Client: The target is the polymerase nucleotidyl transferase domain-containing protein from Desulfoferula mesophilus.

Its sequence is: MLESHQVVRASVFGSLARGEESPESDVDLLVDFGPNRKSLFDLQDLQDDLERVLARKVDLVLFNSIKPRLKPKILAEQIPVL

The starting binder is: SSKEEEIEEIYKEYLKKYEEIAERKAAKQGNKNAKKILRRYLIIGAIIAALVIIANKDMSPKEIRKKLDEFLKKYKAQ

The predicted pose of the binder on its target:
């Protein structure tokens, strides 16, 4: 059911987006739940599931939580994946 | 098989499709960067597949396929 979609967009940023990743690099992802009301516990659950499937560390950041000084760089380098 | 088994098979199927596209993209570079480009695209493809499946757990297998096809097309165009 599409209304159960809890992530409405996602992008890769960081070393993977810049082509600077190593085999051991964390995956940095921006996620947006859109109008869906999600807690930080829901974000942590998503992170745990992704880490299990991808077998590597995942750092999830909400689009609205990007540190202001980092925002221009992150938004310029991001690669949409969802 | 259970829904979980069906979804896992879909994930494996689409990882293979993403891998084939990544191999073609890496081959277009025709140089020493090809291995790094392959790894990058494989990781990105895996992230797309995982996000569609895990982030939207309530989807039916049919809906998951449809979403994965949409992103496969975008991934191929990159």

Consultant: None of these binders has been made or tested, so all structures and binding effects are predictions.

Client: The first trial changes binder I to E at position 44. What happens?

Consultant: Computed binding goes down. I44, in the binder's second helix, rests against target L16, and with glutamate there is no reliable bound arrangement. A charge is probably costly against that hydrophobic surface. The starting design remains the baseline, the best so far.

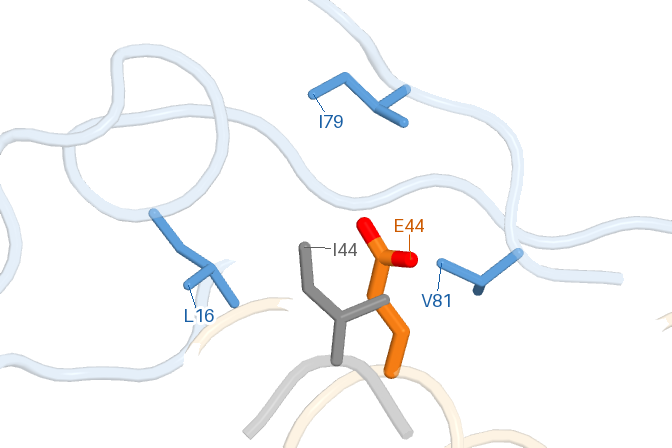
I to E at position 44 near target L16, I79 and V81, with the old side chain gray, the new one orange and target residues blue. Here and below, any dashes link polar atoms that lie close in one sampled model; the text counts only contacts that most of the models share.

Client: What about I to N at position 54, further along that helix?

Consultant: It is predicted to be tolerated, with no real gain, so I54 stays. Isoleucine touches target D49, L50 and V53, whereas asparagine touches target L46. That new contact may offset the losses.

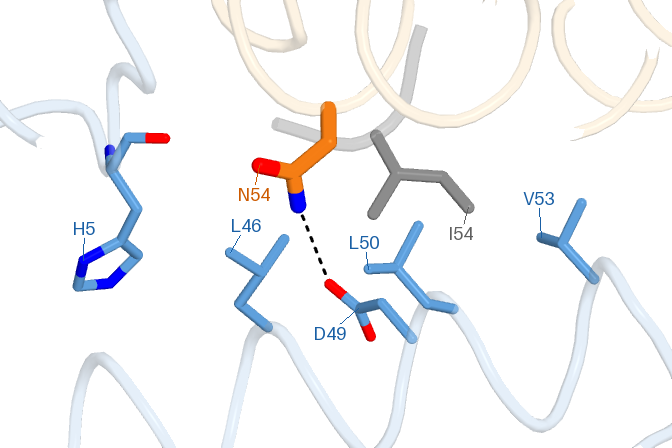
I to N at position 54, with target L46, D49, L50 and V53.

Client: And K to R at position 36 with L to I at position 51?

Consultant: Computed binding is about level, and neither is kept. Both lysine and arginine hydrogen-bond to the backbone of target G19. Binder position 51, also in the second helix, trades target L50 for L82, one hydrophobic partner for another.

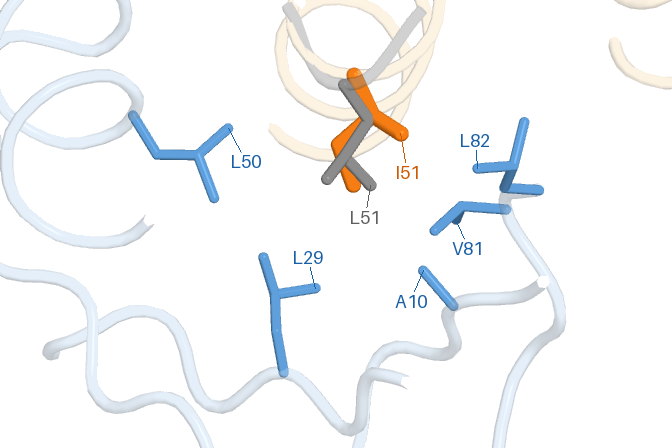
L to I at position 51, with target L50, V81 and L82.

Client: What does K to R at position 57 do, in the loop after that helix?

Consultant: The modelled interaction gets stronger. Lysine forms a salt bridge with target D49, while arginine hydrogen-bonds to the backbone of target L2 and lies against S4. Binder E8 and Y11 also pick up target M1, and Y11 reaches L2, though binder A50 and I54 lose some contacts. Holding the target's N-terminus seems to outweigh those losses. R57 joins the baseline.

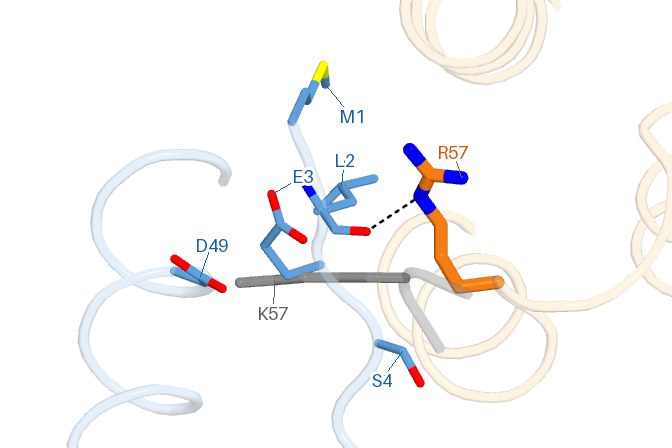
K to R at position 57, with target M1, L2, S4 and D49.

Client: Next is I to K at position 53 with A to L at position 55.

Consultant: The pair is predicted to be very damaging and is dropped. Binder I53 touches target L2, but lysine finds no lasting partner, and binder E8 and Y11 let go of the target's N-terminus. The larger L55 adds target H5 and V7 to the contact with L82. The lysine may be the problem, but this trial cannot separate the two.

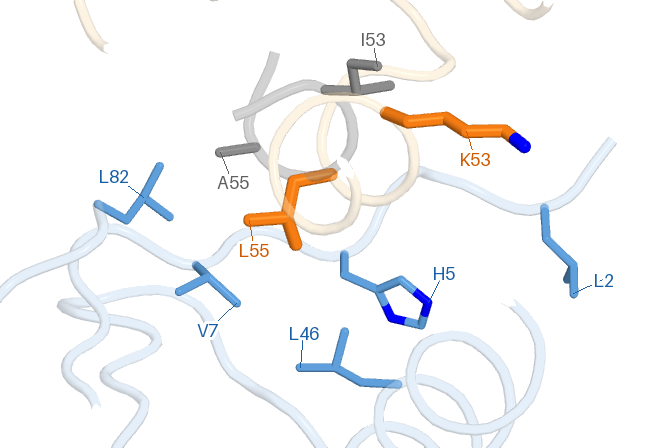
I to K at position 53 and A to L at position 55, with target L2, H5, V7 and L82.

Client: How does R to K at position 39 fare?

Consultant: The predicted effect is negative, so R39 stays. From the second helix, it hydrogen-bonds to the backbone of target E21 and leans on P23. Lysine holds neither, and binder E8 and Y11 again lose the target's N-terminus. Since the charge is unchanged, arginine's reach and flat, hydrogen-bonding tip probably matter.

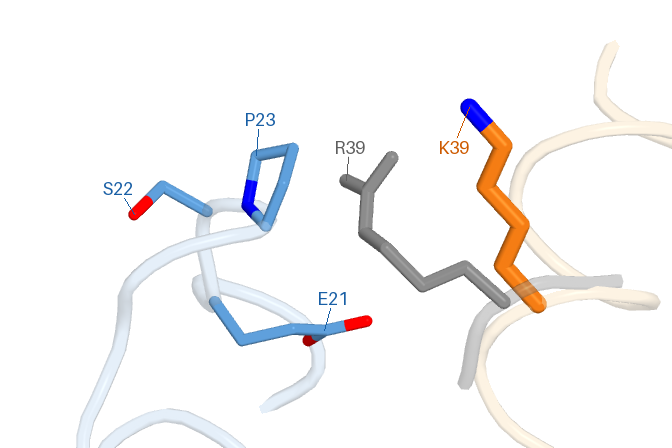
R to K at position 39, with target E21, S22 and P23.

Client: And E to R at position 4 with R to Q at position 39?

Consultant: Computed binding goes down sharply, and the baseline stands. No dependable complex emerges. Binder E4, in the first helix, has no stable contact to lose, so losing the hold on target E21 and P23 is the likelier cause, though the charge reversal could contribute.

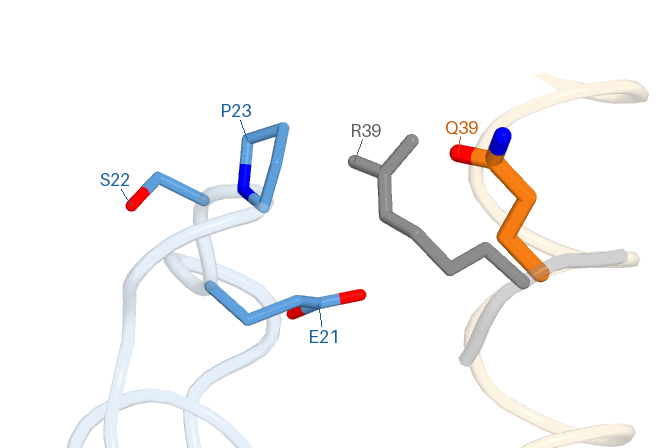
R to Q at position 39, with target E21, S22 and P23.

Client: Suppose we combine Y to V at position 11, R to L at position 40, I to D at position 43 and V to I at position 52.

Consultant: The modelled interaction gets much weaker, and none is kept. The binder can no longer be placed reliably. In the baseline, its R40 hydrogen-bonds to the backbone of target L16 and A17, which a leucine side chain cannot do. Binder I43 sits against target L16 and R56, where aspartate may bury a charge. Binder Y11 touches target M1, L2 and V53, while binder V52 only grazes target L82. The blame may well be shared.

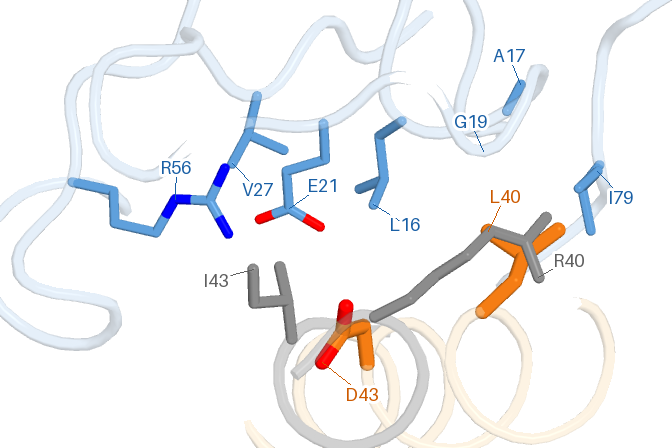
R to L at position 40 and I to D at position 43, with target L16, A17, G19, E21 and R56.

Client: What about E to D at position 4, Y to R at position 11, K to G at position 32 and R to K at position 57?

Consultant: The predicted effect is strongly negative, so the baseline holds. Binder R11 keeps target V53 but loses M1 and L2, and binder K57 only brushes the target's N-terminus, without arginine's hydrogen bond. Those losses plausibly matter most, as binder positions 4 and 32 have no lasting contacts before or after.

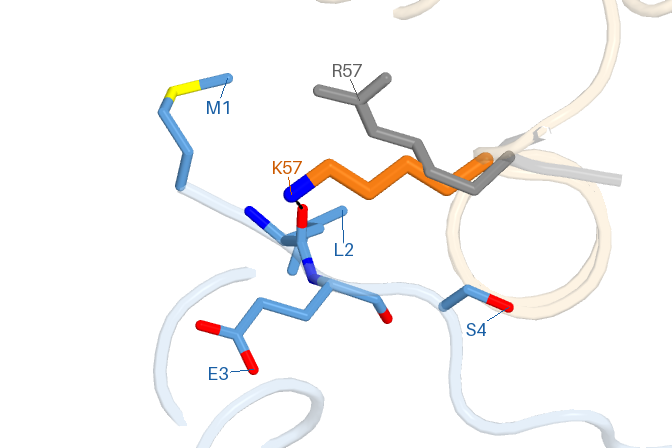
R to K at position 57, with target M1, L2, E3 and S4.

Client: And R to N at position 39 with I to K at position 47?

Consultant: Together they are predicted to be highly damaging and are discarded. There is no trustworthy bound structure. Binder I47 nestles among target V27, L29, L54 and V81, a hydrophobic patch that should suit a charged lysine poorly. R39's hydrogen-bonding side chain is also gone, so either substitution could be responsible.

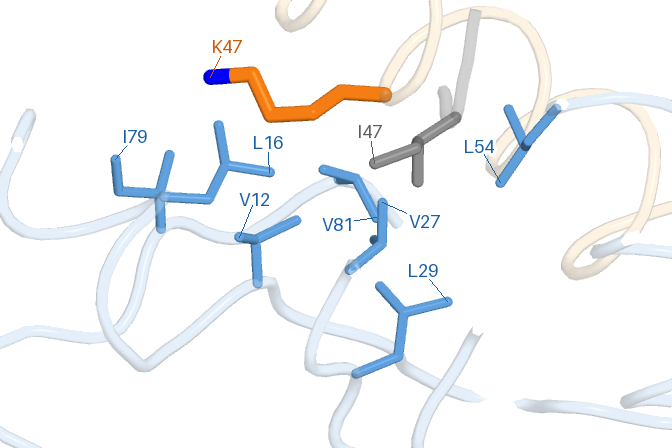
I to K at position 47, with target V27, L29, L54 and V81.

Client: In the third helix, what comes of Y to F at position 75 with A to N at position 77?

Consultant: Computed binding goes up, and both enter the baseline. Neither position touches the target consistently, before or after, so the contacts do not explain the gain.

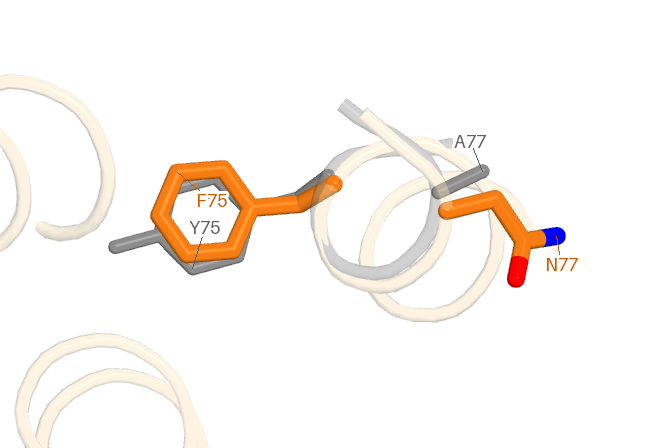
Y to F at position 75 and A to N at position 77, with no target residue close enough to draw.

Client: What does R to K at position 57 do alone?

Consultant: The modelled interaction gets far weaker, so R57 stays. Lysine regains the salt bridge with target D49 but gives up the hydrogen bond to target L2, and binder E8 and Y11 release the target's N-terminus. This isolates the substitution and suggests that, in this baseline, the salt bridge is a poor exchange for that grip.

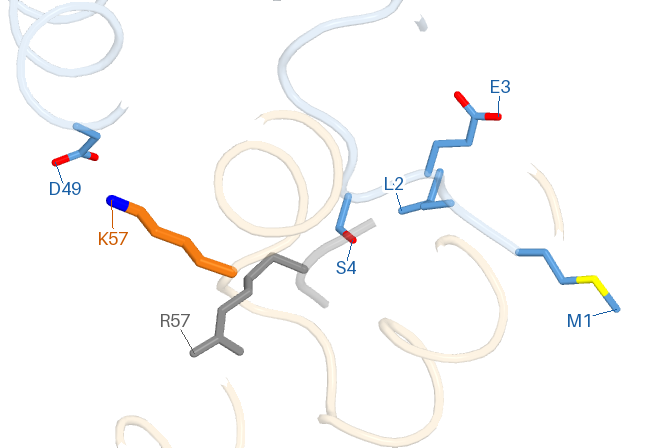
R to K at position 57, with target M1, L2, E3, S4 and D49.

Client: Now take I to M at position 7, I to M at position 44, V to F at position 52 and F to M at position 71.

Consultant: Computed binding goes down a long way, and all are dropped. Binder M44 reaches target V12 and I79 as well as L16, binder F52 settles against target L82, and binder position 71 moves from target L82 to V81. However, binder positions 7, 8 and 11 lose touch with the target's N-terminus. The added contacts apparently do not compensate, and no single cause is clear.

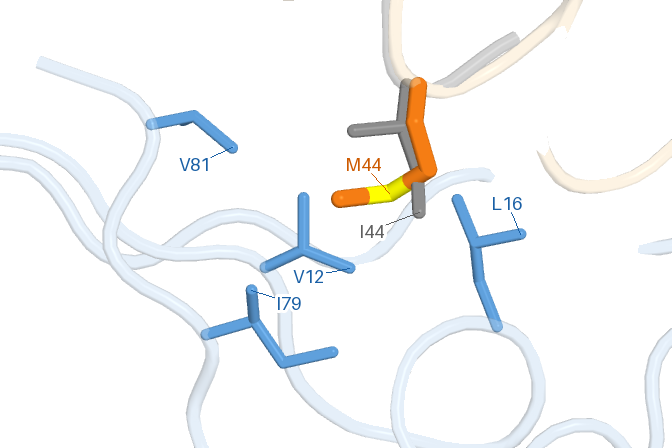
I to M at position 44, with target V12, L16, I79 and V81.

Client: How about K to E at position 73?

Consultant: The charge reversal is predicted to be tolerated, with binding about unchanged, so the baseline keeps K73. Neither side chain engages the target from this third-helix site, which probably explains it.

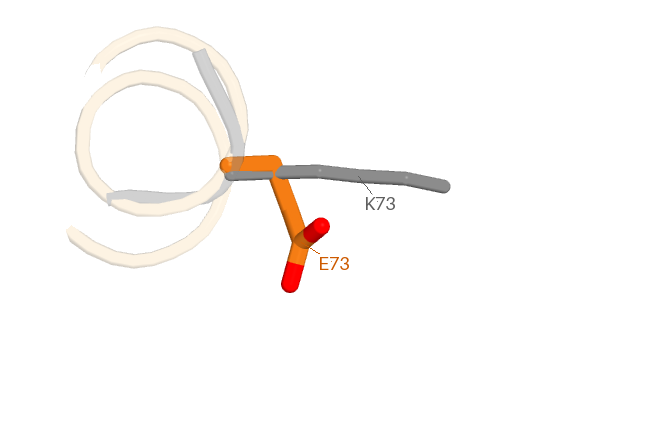
K to E at position 73, with no target residue close enough to draw.

Client: And L to A at position 38, A to L at position 55, L to M at position 68 and F to K at position 71?

Consultant: The set is predicted to be advantageous and becomes the baseline. Binder L55 spans target H5, V7 and L82, where alanine reaches only L82. Binder K71 replaces a nonpolar contact with target L82 by a hydrogen bond to its backbone. Binder A50 gains target V53 and L54, and binder L51 gains target V81, while binder positions 38 and 68 still have no regular partner.

These gains may offset binder E8 and Y11 losing the target's N-terminus. L55 makes the same contacts in the earlier, damaging pair with K53, so it cannot take the credit alone.

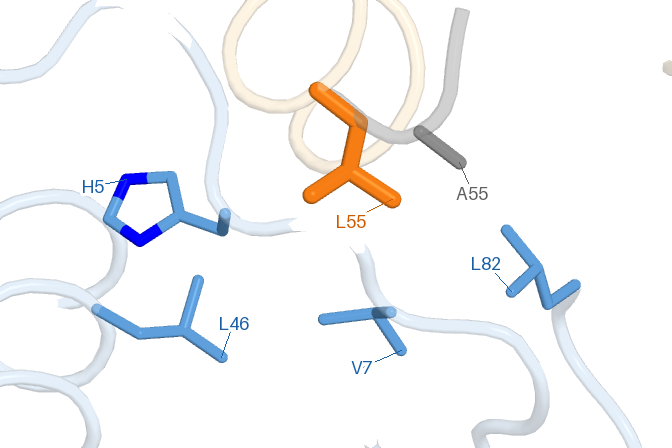
A to L at position 55, with target H5, V7, L46 and L82.

Client: What follows from Y to F at position 11, R to V at position 39, A to V at position 50 and R to V at position 57?

Consultant: The predicted effect is heavily negative, and none is adopted. Binder V39 loses arginine's contact with target P23 and what is now a salt bridge to E21. Binder F11 keeps target V53, binder V50 trades target L54 for L50, and binder V57 loses only a faint touch on target M1. Binder I47, I54 and L55 also shed contacts. Losing R39 is a likely contributor, consistent with its other replacements.

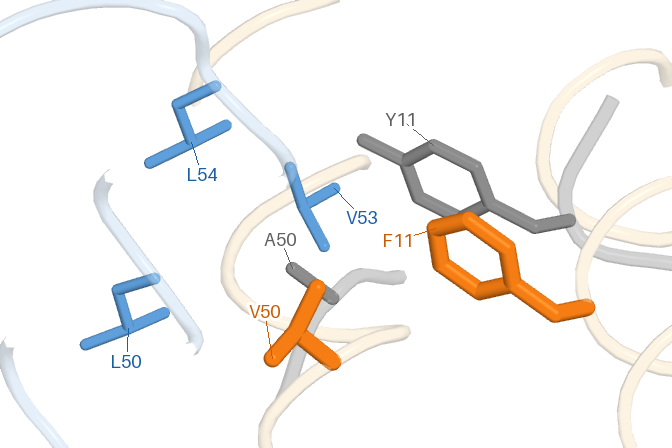
A to V at position 50 and Y to F at position 11, with target L50, V53 and L54.

Client: Which design comes out best overall?

Consultant: The one carrying A38, L55, R57, M68, K71, F75 and N77. Its modelled interaction is much stronger than the starting design's, and its interface is predicted with confidence.

Its sequence is: SSKEEEIEEIYKEYLKKYEEIAERKAAKQGNKNAKKIARRYLIIGAIIAALVIILNRDMSPKEIRKKMDEKLKKFKNQ

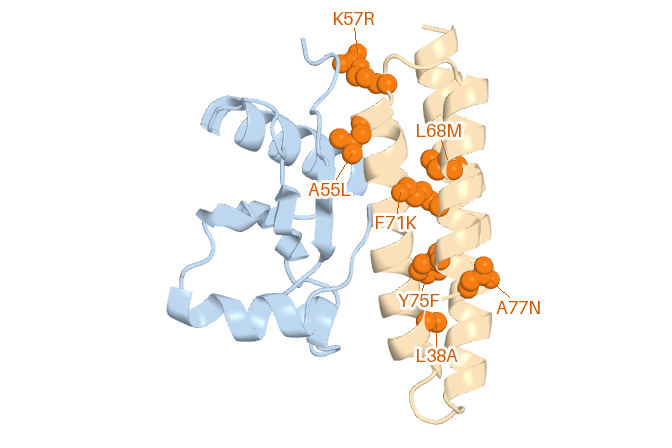
The whole final complex, with the target pale blue, the binder pale orange and side chains that differ from the start as orange spheres.

Client: So what does this target want from a binder?

Consultant: The predictions favor a helix with a hydrophobic face. Binder I43 and I44 cover target L16, while binder I47, I48, A50 and L51 meet the patch formed by target V27, L50, V53, L54 and V81. At one end, they favor arginines at binder positions 39 and 40, for target E21 and the backbone of L16 and A17. At the other, binder L55 and K71 engage target L82, though their benefit appears only within a group. Arginine beats lysine at binder position 57 when it grips the target's N-terminus, a contact that fades in the final design.

Binder position 51 tolerates isoleucine, 54 asparagine and 73 glutamate. The predictions argue against replacing binder R39, even with lysine, and against glutamate at position 44. Charges at binder positions 43, 47 and 53 also look best avoided, although that evidence comes only from combined substitutions.